# A nanobody against ribosomal protein bS20

## The starting design and how it sits

The target is bS20, a protein of the small subunit of the bacterial ribosome.

Target sequence: MANHKSALKRAKQNTIKQMRNRSYKTRLRNMVKKVNQAVEAQSVDEAKTILVETQSIIDKCASKGVIHKNTASRKISRLAKKVEALAG

Starting nanobody: QVQLVESGGSLVQPGGSLRLSCAASGRTSVLDAMGWFRQAPGKEREFVAAITLSTGDTNYADSAKGRFTLSRDNTKNTVYLQMNSLKPDDTAVYYCAAAYDDDEPDDADEYDYWGQGTQVTVSS

All structures and outcomes here are computed, and none comes from an experiment. Residues are numbered sequentially along each chain, not by an antibody scheme.

The nanobody sits against a helical, largely basic surface. In its CDR3 loop, Asp101, Asp102 and Asp103 pair with a target patch formed by Arg74, Lys75 and Arg78, while Glu104 and Glu110 reach target Lys25 and Arg29, respectively. Binder Tyr100 lies against target Lys33 and Asn36 and, like binder Tyr113, hydrogen-bonds to target Glu40. In CDR1, Arg27 and Val30 rest on that same glutamate, and Asp32 pairs with target Arg78.

Each trial mutates the parent, meaning the best design so far, and is compared with it.

## The CDR3 loop

Trial 1. Binder Asp103 rests against target Lys75 in a salt bridge, and binder Tyr113 hydrogen-bonds to target Glu40. Is the Asp103Glu + Tyr113Glu variant predicted to bind worse than the parent?

Result: Yes, worse, and its position on the target is uncertain. Glu103 keeps the charge but is longer, while Glu113 may be repelled by target Glu40. Either mutation could be responsible.

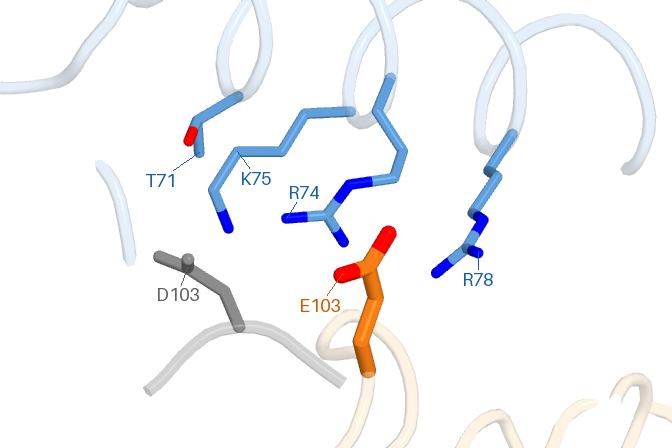
Asp103Glu laid onto the parent's pose near target Arg74, Lys75 and Arg78, with the old side chain gray, the new one orange and target residues blue. These views use one predicted model apiece and draw its polar contacts as dashes; some don't hold up in repeat predictions, and the text doesn't count them.

Trial 2. Binder Asp107 only grazes target Arg29. Is Asp107Glu expected to bind better, worse or the same?

Result: About the same, so the parent stays. Glu107 makes no lasting contact, and keeping the charge at a marginal position probably changes little.

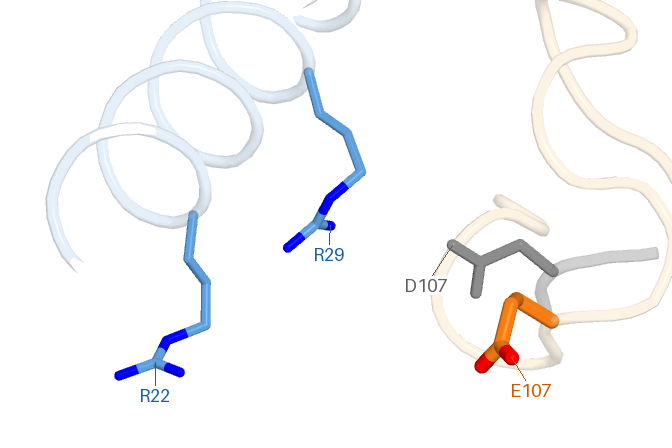
Asp107Glu with target Arg22 and Arg29.

Trial 3. Binder Asp101 forms a salt bridge with target Lys75, and binder Tyr113 bonds to target Glu40. Is Asp101Asn + Tyr113Arg a predicted upgrade?

Result: No, a downgrade, with no reliable binding pose. Asparagine cannot form the salt bridge, and arginine, though opposite in charge to target Glu40, may not reproduce the tyrosine's geometry. Their effects cannot be separated.

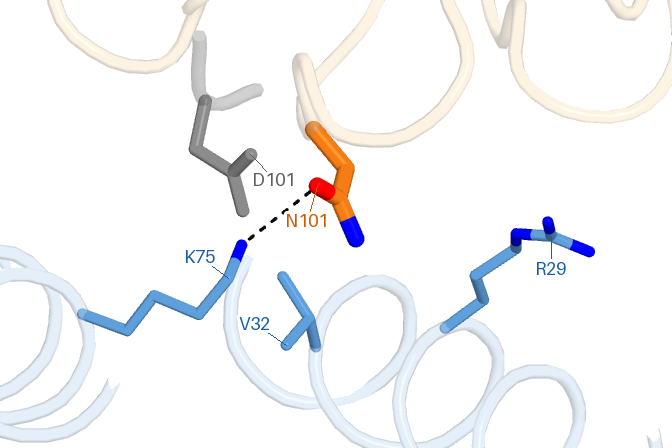
Asp101Asn with target Arg29, Val32 and Lys75.

Trial 4. Binder Tyr100 lies against target Lys33 and Asn36 and hydrogen-bonds to Glu40. Does Tyr100Trp improve predicted binding?

Result: No, it makes it worse, and the variant cannot be placed with confidence. Tryptophan is still aromatic, but it is bulkier and lacks the hydroxyl, so this site probably needs more than a ring.

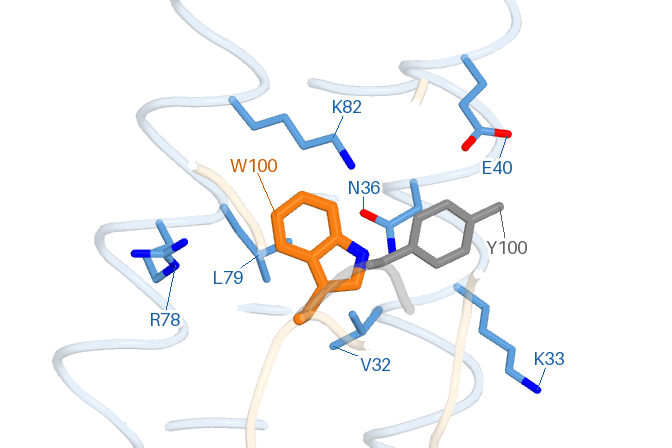
Tyr100Trp with target Lys33, Asn36, Glu40 and Lys82.

Trial 5. Binder Asp102 forms salt bridges with target Arg74 and Arg78, and the backbone of binder Asp109 hydrogen-bonds to target Arg29. Evaluate Asp102Gln + Asp109Ile: is the prediction a better binder, a worse one or an equivalent?

Result: A better binder, and the new parent. Gln102 has no stable contact, and Ile109 just brushes target Arg29. Binder Asp32 now lies against target Arg78, while binder Asp103 loses its packing on target Lys75. These contacts do not readily explain the gain, and neither mutation can be credited alone. Evidently some salt bridges can be spared.

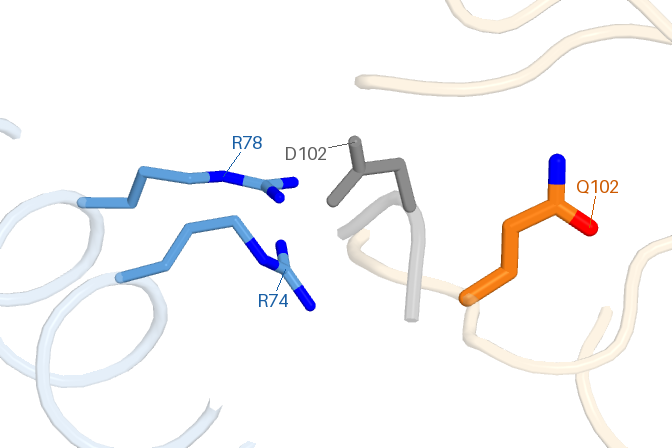
Asp102Gln with target Arg74 and Arg78.

Trial 6. In this parent, binder Asp101 pairs with target Arg74 and Lys75. Does Asp101Arg render the binder less effective in the prediction?

Result: Yes, far less effective, with no dependable pose. The reversal likely replaces attraction to the basic patch with repulsion.

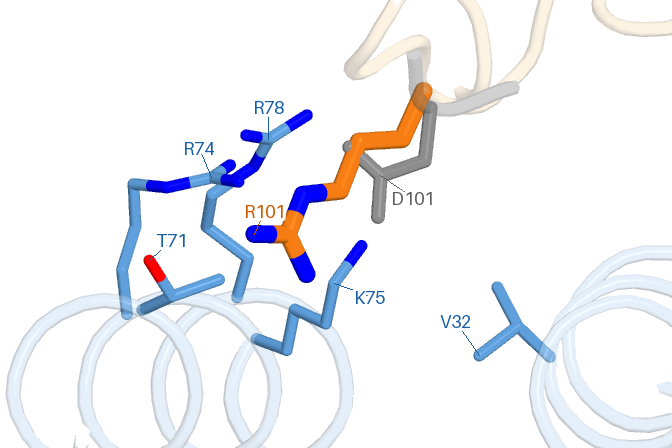
Asp101Arg laid onto the parent's pose near target Arg74, Lys75 and Arg78.

## Where CDR1 and CDR3 meet the target helices

Trial 7. Binder Asp32 lies against target Arg78 in a salt bridge, and binder Asp101 pairs with target Arg74 and Lys75. Is the Asp32Trp + Asp101Tyr variant predicted to bind worse than the parent?

Result: Yes, far worse, and its placement is uncertain. Aromatic rings can stack against basic side chains, but here they seem a poor exchange for the charges. Each mutation's share is unknown.

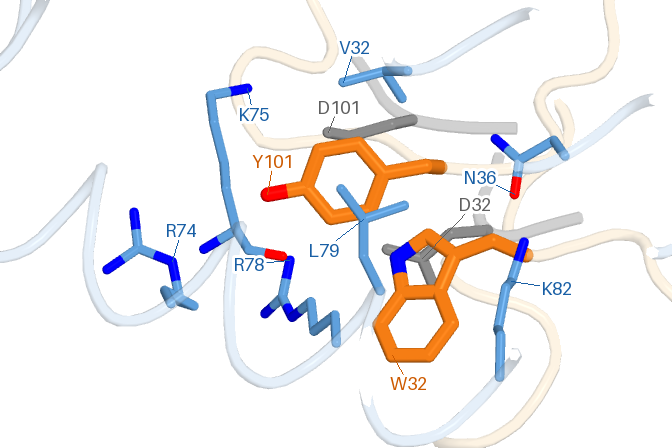
Asp32Trp + Asp101Tyr with target Arg74, Lys75, Arg78 and Lys82.

Trial 8. Binder Asp32 pairs with target Arg78, and binder Tyr100 contacts target Lys33, Asn36 and Glu40. Is Asp32Trp + Tyr100Asn expected to bind better, worse or the same?

Result: Much worse, without a trustworthy pose. The variant gives up both a charge and a broad ring, and asparagine is probably too short to reach as the tyrosine does. Either loss could account for the drop.

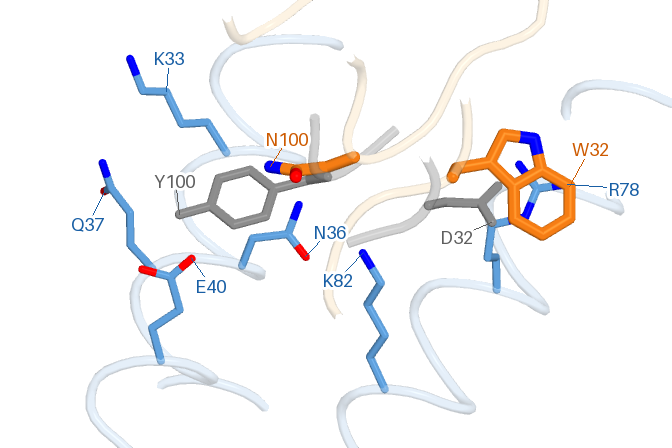
Asp32Trp + Tyr100Asn with target Lys33, Asn36, Glu40 and Arg78.

Trial 9. Binder Asp32, paired with target Arg78, now changes alone. Is Asp32Gly a predicted upgrade?

Result: No, a large downgrade, and no clear pose emerges. Glycine adds no bulk, so crowding is not needed to explain a decline here. The lost carboxylate is the likely thread linking this variant to those with Trp32, though glycine may also loosen the loop.

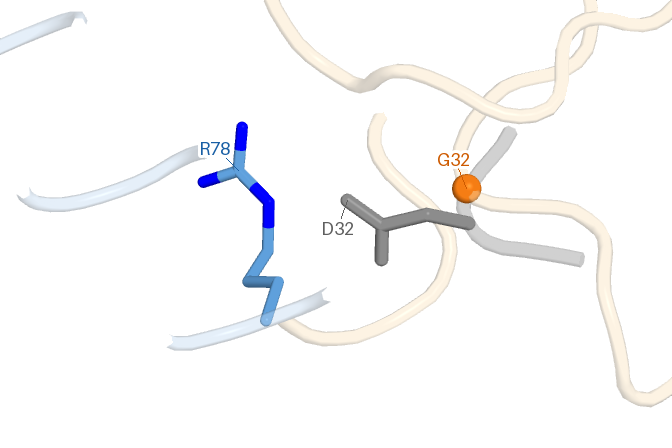
Asp32Gly with target Arg78.

Trial 10. Binder Tyr100 rests on target Lys33 and Asn36 and bonds to Glu40. Does Tyr100Lys improve predicted binding?

Result: No, it makes it far worse, leaving the pose uncertain. Lysine could in principle pair with target Glu40, but it has no ring and brings positive charge near target Lys33. Together with the tryptophan and asparagine variants, this suggests that the site suits tyrosine's particular shape and hydroxyl.

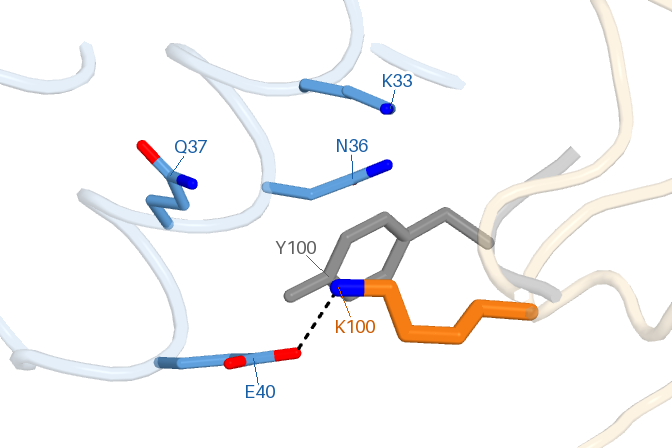
Tyr100Lys with target Lys33, Asn36, Gln37 and Glu40.

Trial 11. Binder Asp103 forms salt bridges with target Arg74 and Lys75. Evaluate Asp103Tyr: is the prediction a better binder, a worse one or an equivalent?

Result: A worse binder that cannot be reliably positioned. A large neutral ring probably cannot replace a compact acid here. The Glu103 variant also fared worse, so length may matter too, although it carried a second mutation.

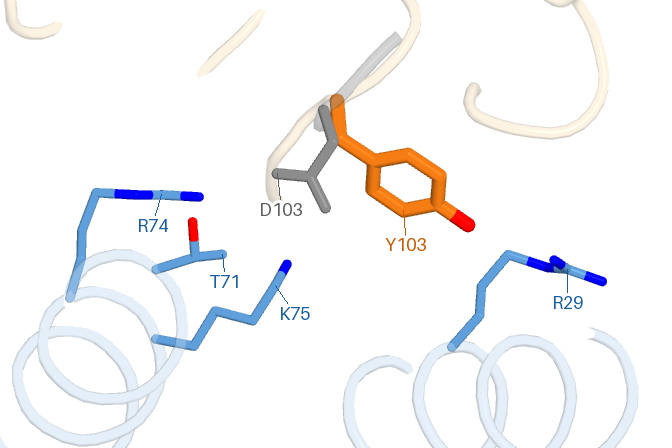
Asp103Tyr laid onto the parent's pose near target Thr71, Arg74 and Lys75.

## The CDR1 and CDR2 loops

Trial 12. Binder Arg27 lies against target Glu40 and Gln42 and hydrogen-bonds to the Glu40 backbone. Binder Val30 also rests on target Glu40, and its backbone bonds to target Lys82. Does Arg27Lys + Val30Thr render the binder less effective in the prediction?

Result: No, more effective, and this becomes the parent. Lys27 keeps only the packing on target Glu40. Thr30 retains the valine's contacts and adds a hydrogen bond to that glutamate. A hydroxyl on a side chain of nearly the same shape is a plausible source of the gain, but this trial does not isolate it.

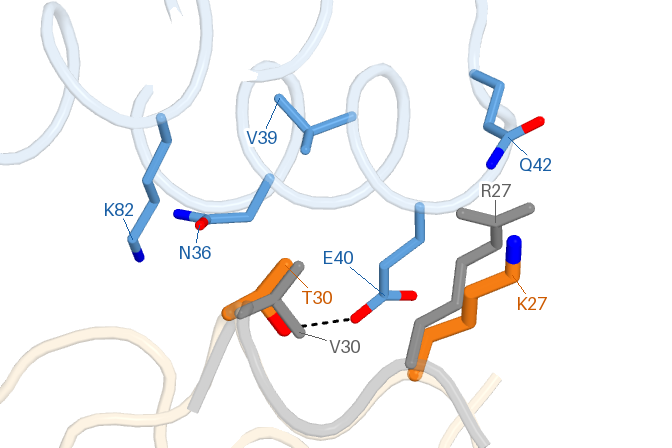
Arg27Lys + Val30Thr with target Val39, Glu40, Gln42 and Lys82.

Trial 13. Binder Ser29 has no lasting contact with the target. Is the Ser29Tyr variant predicted to bind worse than the parent?

Result: No, it is better, and is carried forward. Tyr29 lightly touches target Val39, Glu40 and Lys82, while binder Glu110 loses its salt bridge to target Arg29. The ring may cover surface that serine cannot reach, though such faint contacts are only a partial explanation.

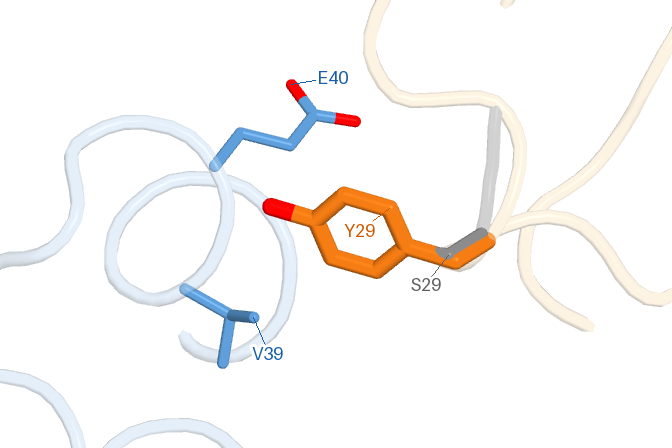
Ser29Tyr with target Val39 and Glu40.

Trial 14. Binder Ser54, in CDR2, grazes target Arg78. Is Ser54Ile expected to bind better, worse or the same?

Result: Better, making it the new parent. Ile54 presses against target Arg78, whose long side chain offers nonpolar surface as well as charge. Elsewhere, binder Tyr29 settles onto target Val39, and target Lys82 gains a salt bridge with binder Asp32 and a hydrogen bond with the backbone of binder Tyr100. The added packing may seat the whole interface more snugly.

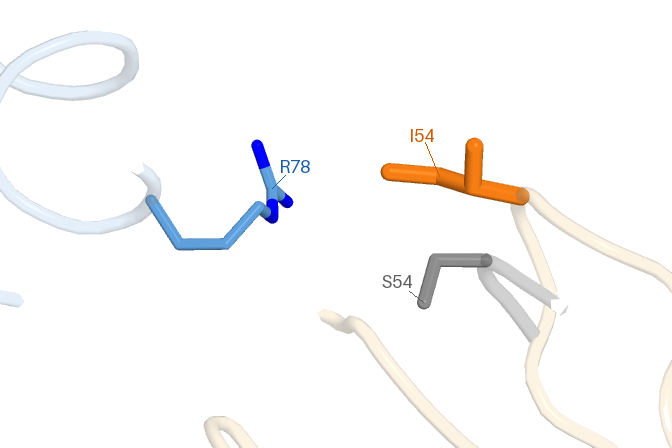
Ser54Ile with target Arg78.

## Along CDR3 and CDR1

Trial 15. Binder Ala108, in CDR3, makes no stable target contact. Is Ala108Glu a predicted upgrade?

Result: No, more of a sidegrade, and it is not kept. Glu108 finds no partner either. Extra negative charge seems to offer little unless it reaches a basic residue.

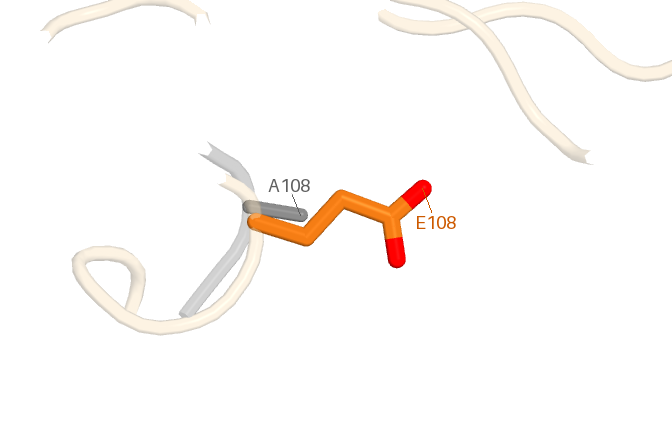
Ala108Glu, with no target residue close enough to be drawn.

Trial 16. Binder Lys27 rests on target Glu40, and binder Ala108 is clear of the target. Does Lys27Arg + Ala108Glu improve predicted binding?

Result: No, it is roughly neutral, so the parent stays. Arg27 regains its hydrogen bond to the target's Glu40 backbone and its contact with Gln42, while Glu108 remains unpaired. Since Ala108Glu alone is also neutral, lysine and arginine appear interchangeable here, which points indirectly to Thr30 for the gain in trial 12.

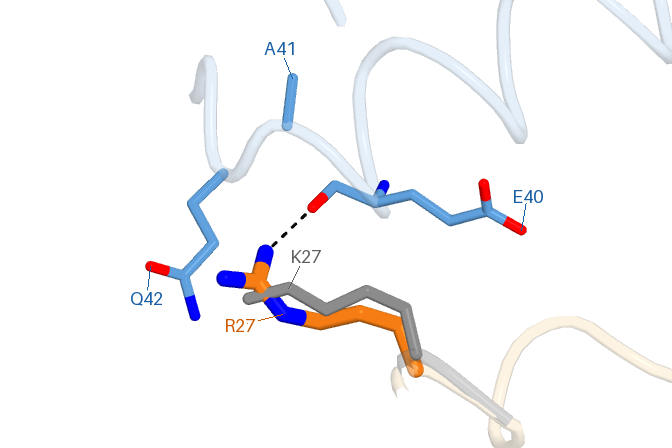
Lys27Arg with target Glu40, Ala41 and Gln42.

Trial 17. Binder Tyr29 lies against target Val39. Evaluate Tyr29Asp: is the prediction a better binder, a worse one or an equivalent?

Result: A worse binder, so Tyr29 stays. Asp29 only skims target Lys82, and binder Gln1 comes to rest on target Glu40. Like serine, aspartate is probably too small and polar to cover target Val39, and its charge may sit poorly near Glu40.

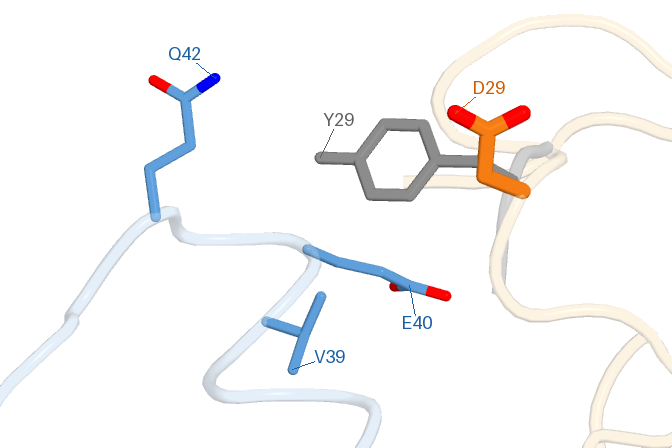
Tyr29Asp with target Val39, Glu40 and Gln42.

Trial 18. Binder Glu110 now only brushes target Arg29. Does Glu110Ala render the binder less effective in the prediction?

Result: No, it is about equally effective, and the parent is retained. Ala110 makes similarly faint contact. Binder Lys27 gains a hydrogen bond to the target's Glu40 backbone, binder Asp103 lies against target Lys75, and binder Glu104 pairs with target Lys25, all without a net benefit. With its salt bridge already gone, Glu110 probably contributes little.

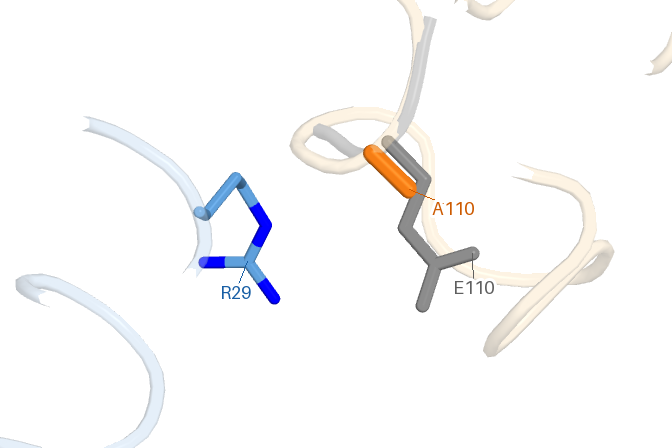
Glu110Ala with target Arg29.

## What this target wants from a binder

The best design comes from trial 14 and carries Arg27Lys + Ser29Tyr + Val30Thr + Ser54Ile + Asp102Gln + Asp109Ile. It is predicted to bind far better than the starting design, with a confidently modelled interface.

Final nanobody: QVQLVESGGSLVQPGGSLRLSCAASGKTYTLDAMGWFRQAPGKEREFVAAITLITGDTNYADSAKGRFTLSRDNTKNTVYLQMNSLKPDDTAVYYCAAAYDQDEPDDAIEYDYWGQGTQVTVSS

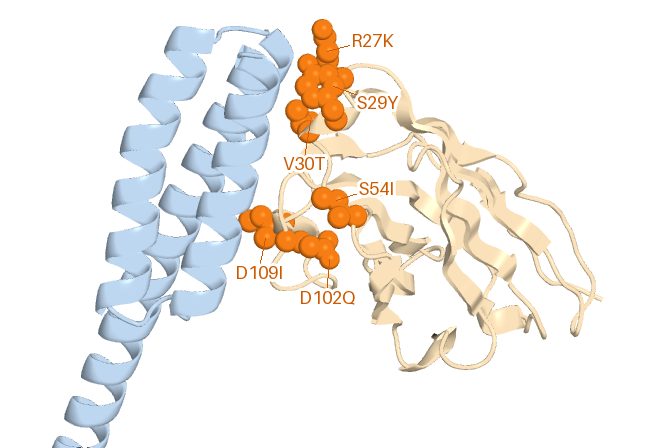
The final complex, with the target pale blue, the binder pale orange and side chains that differ from the start as orange spheres.

The predictions favor short acids at specific binder positions: Asp32 facing target Arg78 and Lys82, and Asp101 and Asp103 facing target Arg74 and Lys75. They also favor tyrosine at binder position 100, lying along target Lys33, Asn36 and Gln37 and bonding to Glu40. Binder Thr30 and Tyr113 hydrogen-bond to that glutamate too, though neither position is tested alone.

Around this core, the predictions favor side chains with nonpolar surface: binder Tyr29 on target Val39 and binder Ile54 on target Arg78. Binder Ile109 ends up against target Arg29, but its own contribution is unknown. Binder position 27 accepts lysine or arginine, and positions 107, 108 and 110 tolerate the mutations tried.

The predictions weigh against removing or reversing the core charges, replacing Tyr100 even with another aromatic, and putting an acid at binder position 29. Although the target is basic, where a negative charge sits appears to matter more than how much of it the binder carries.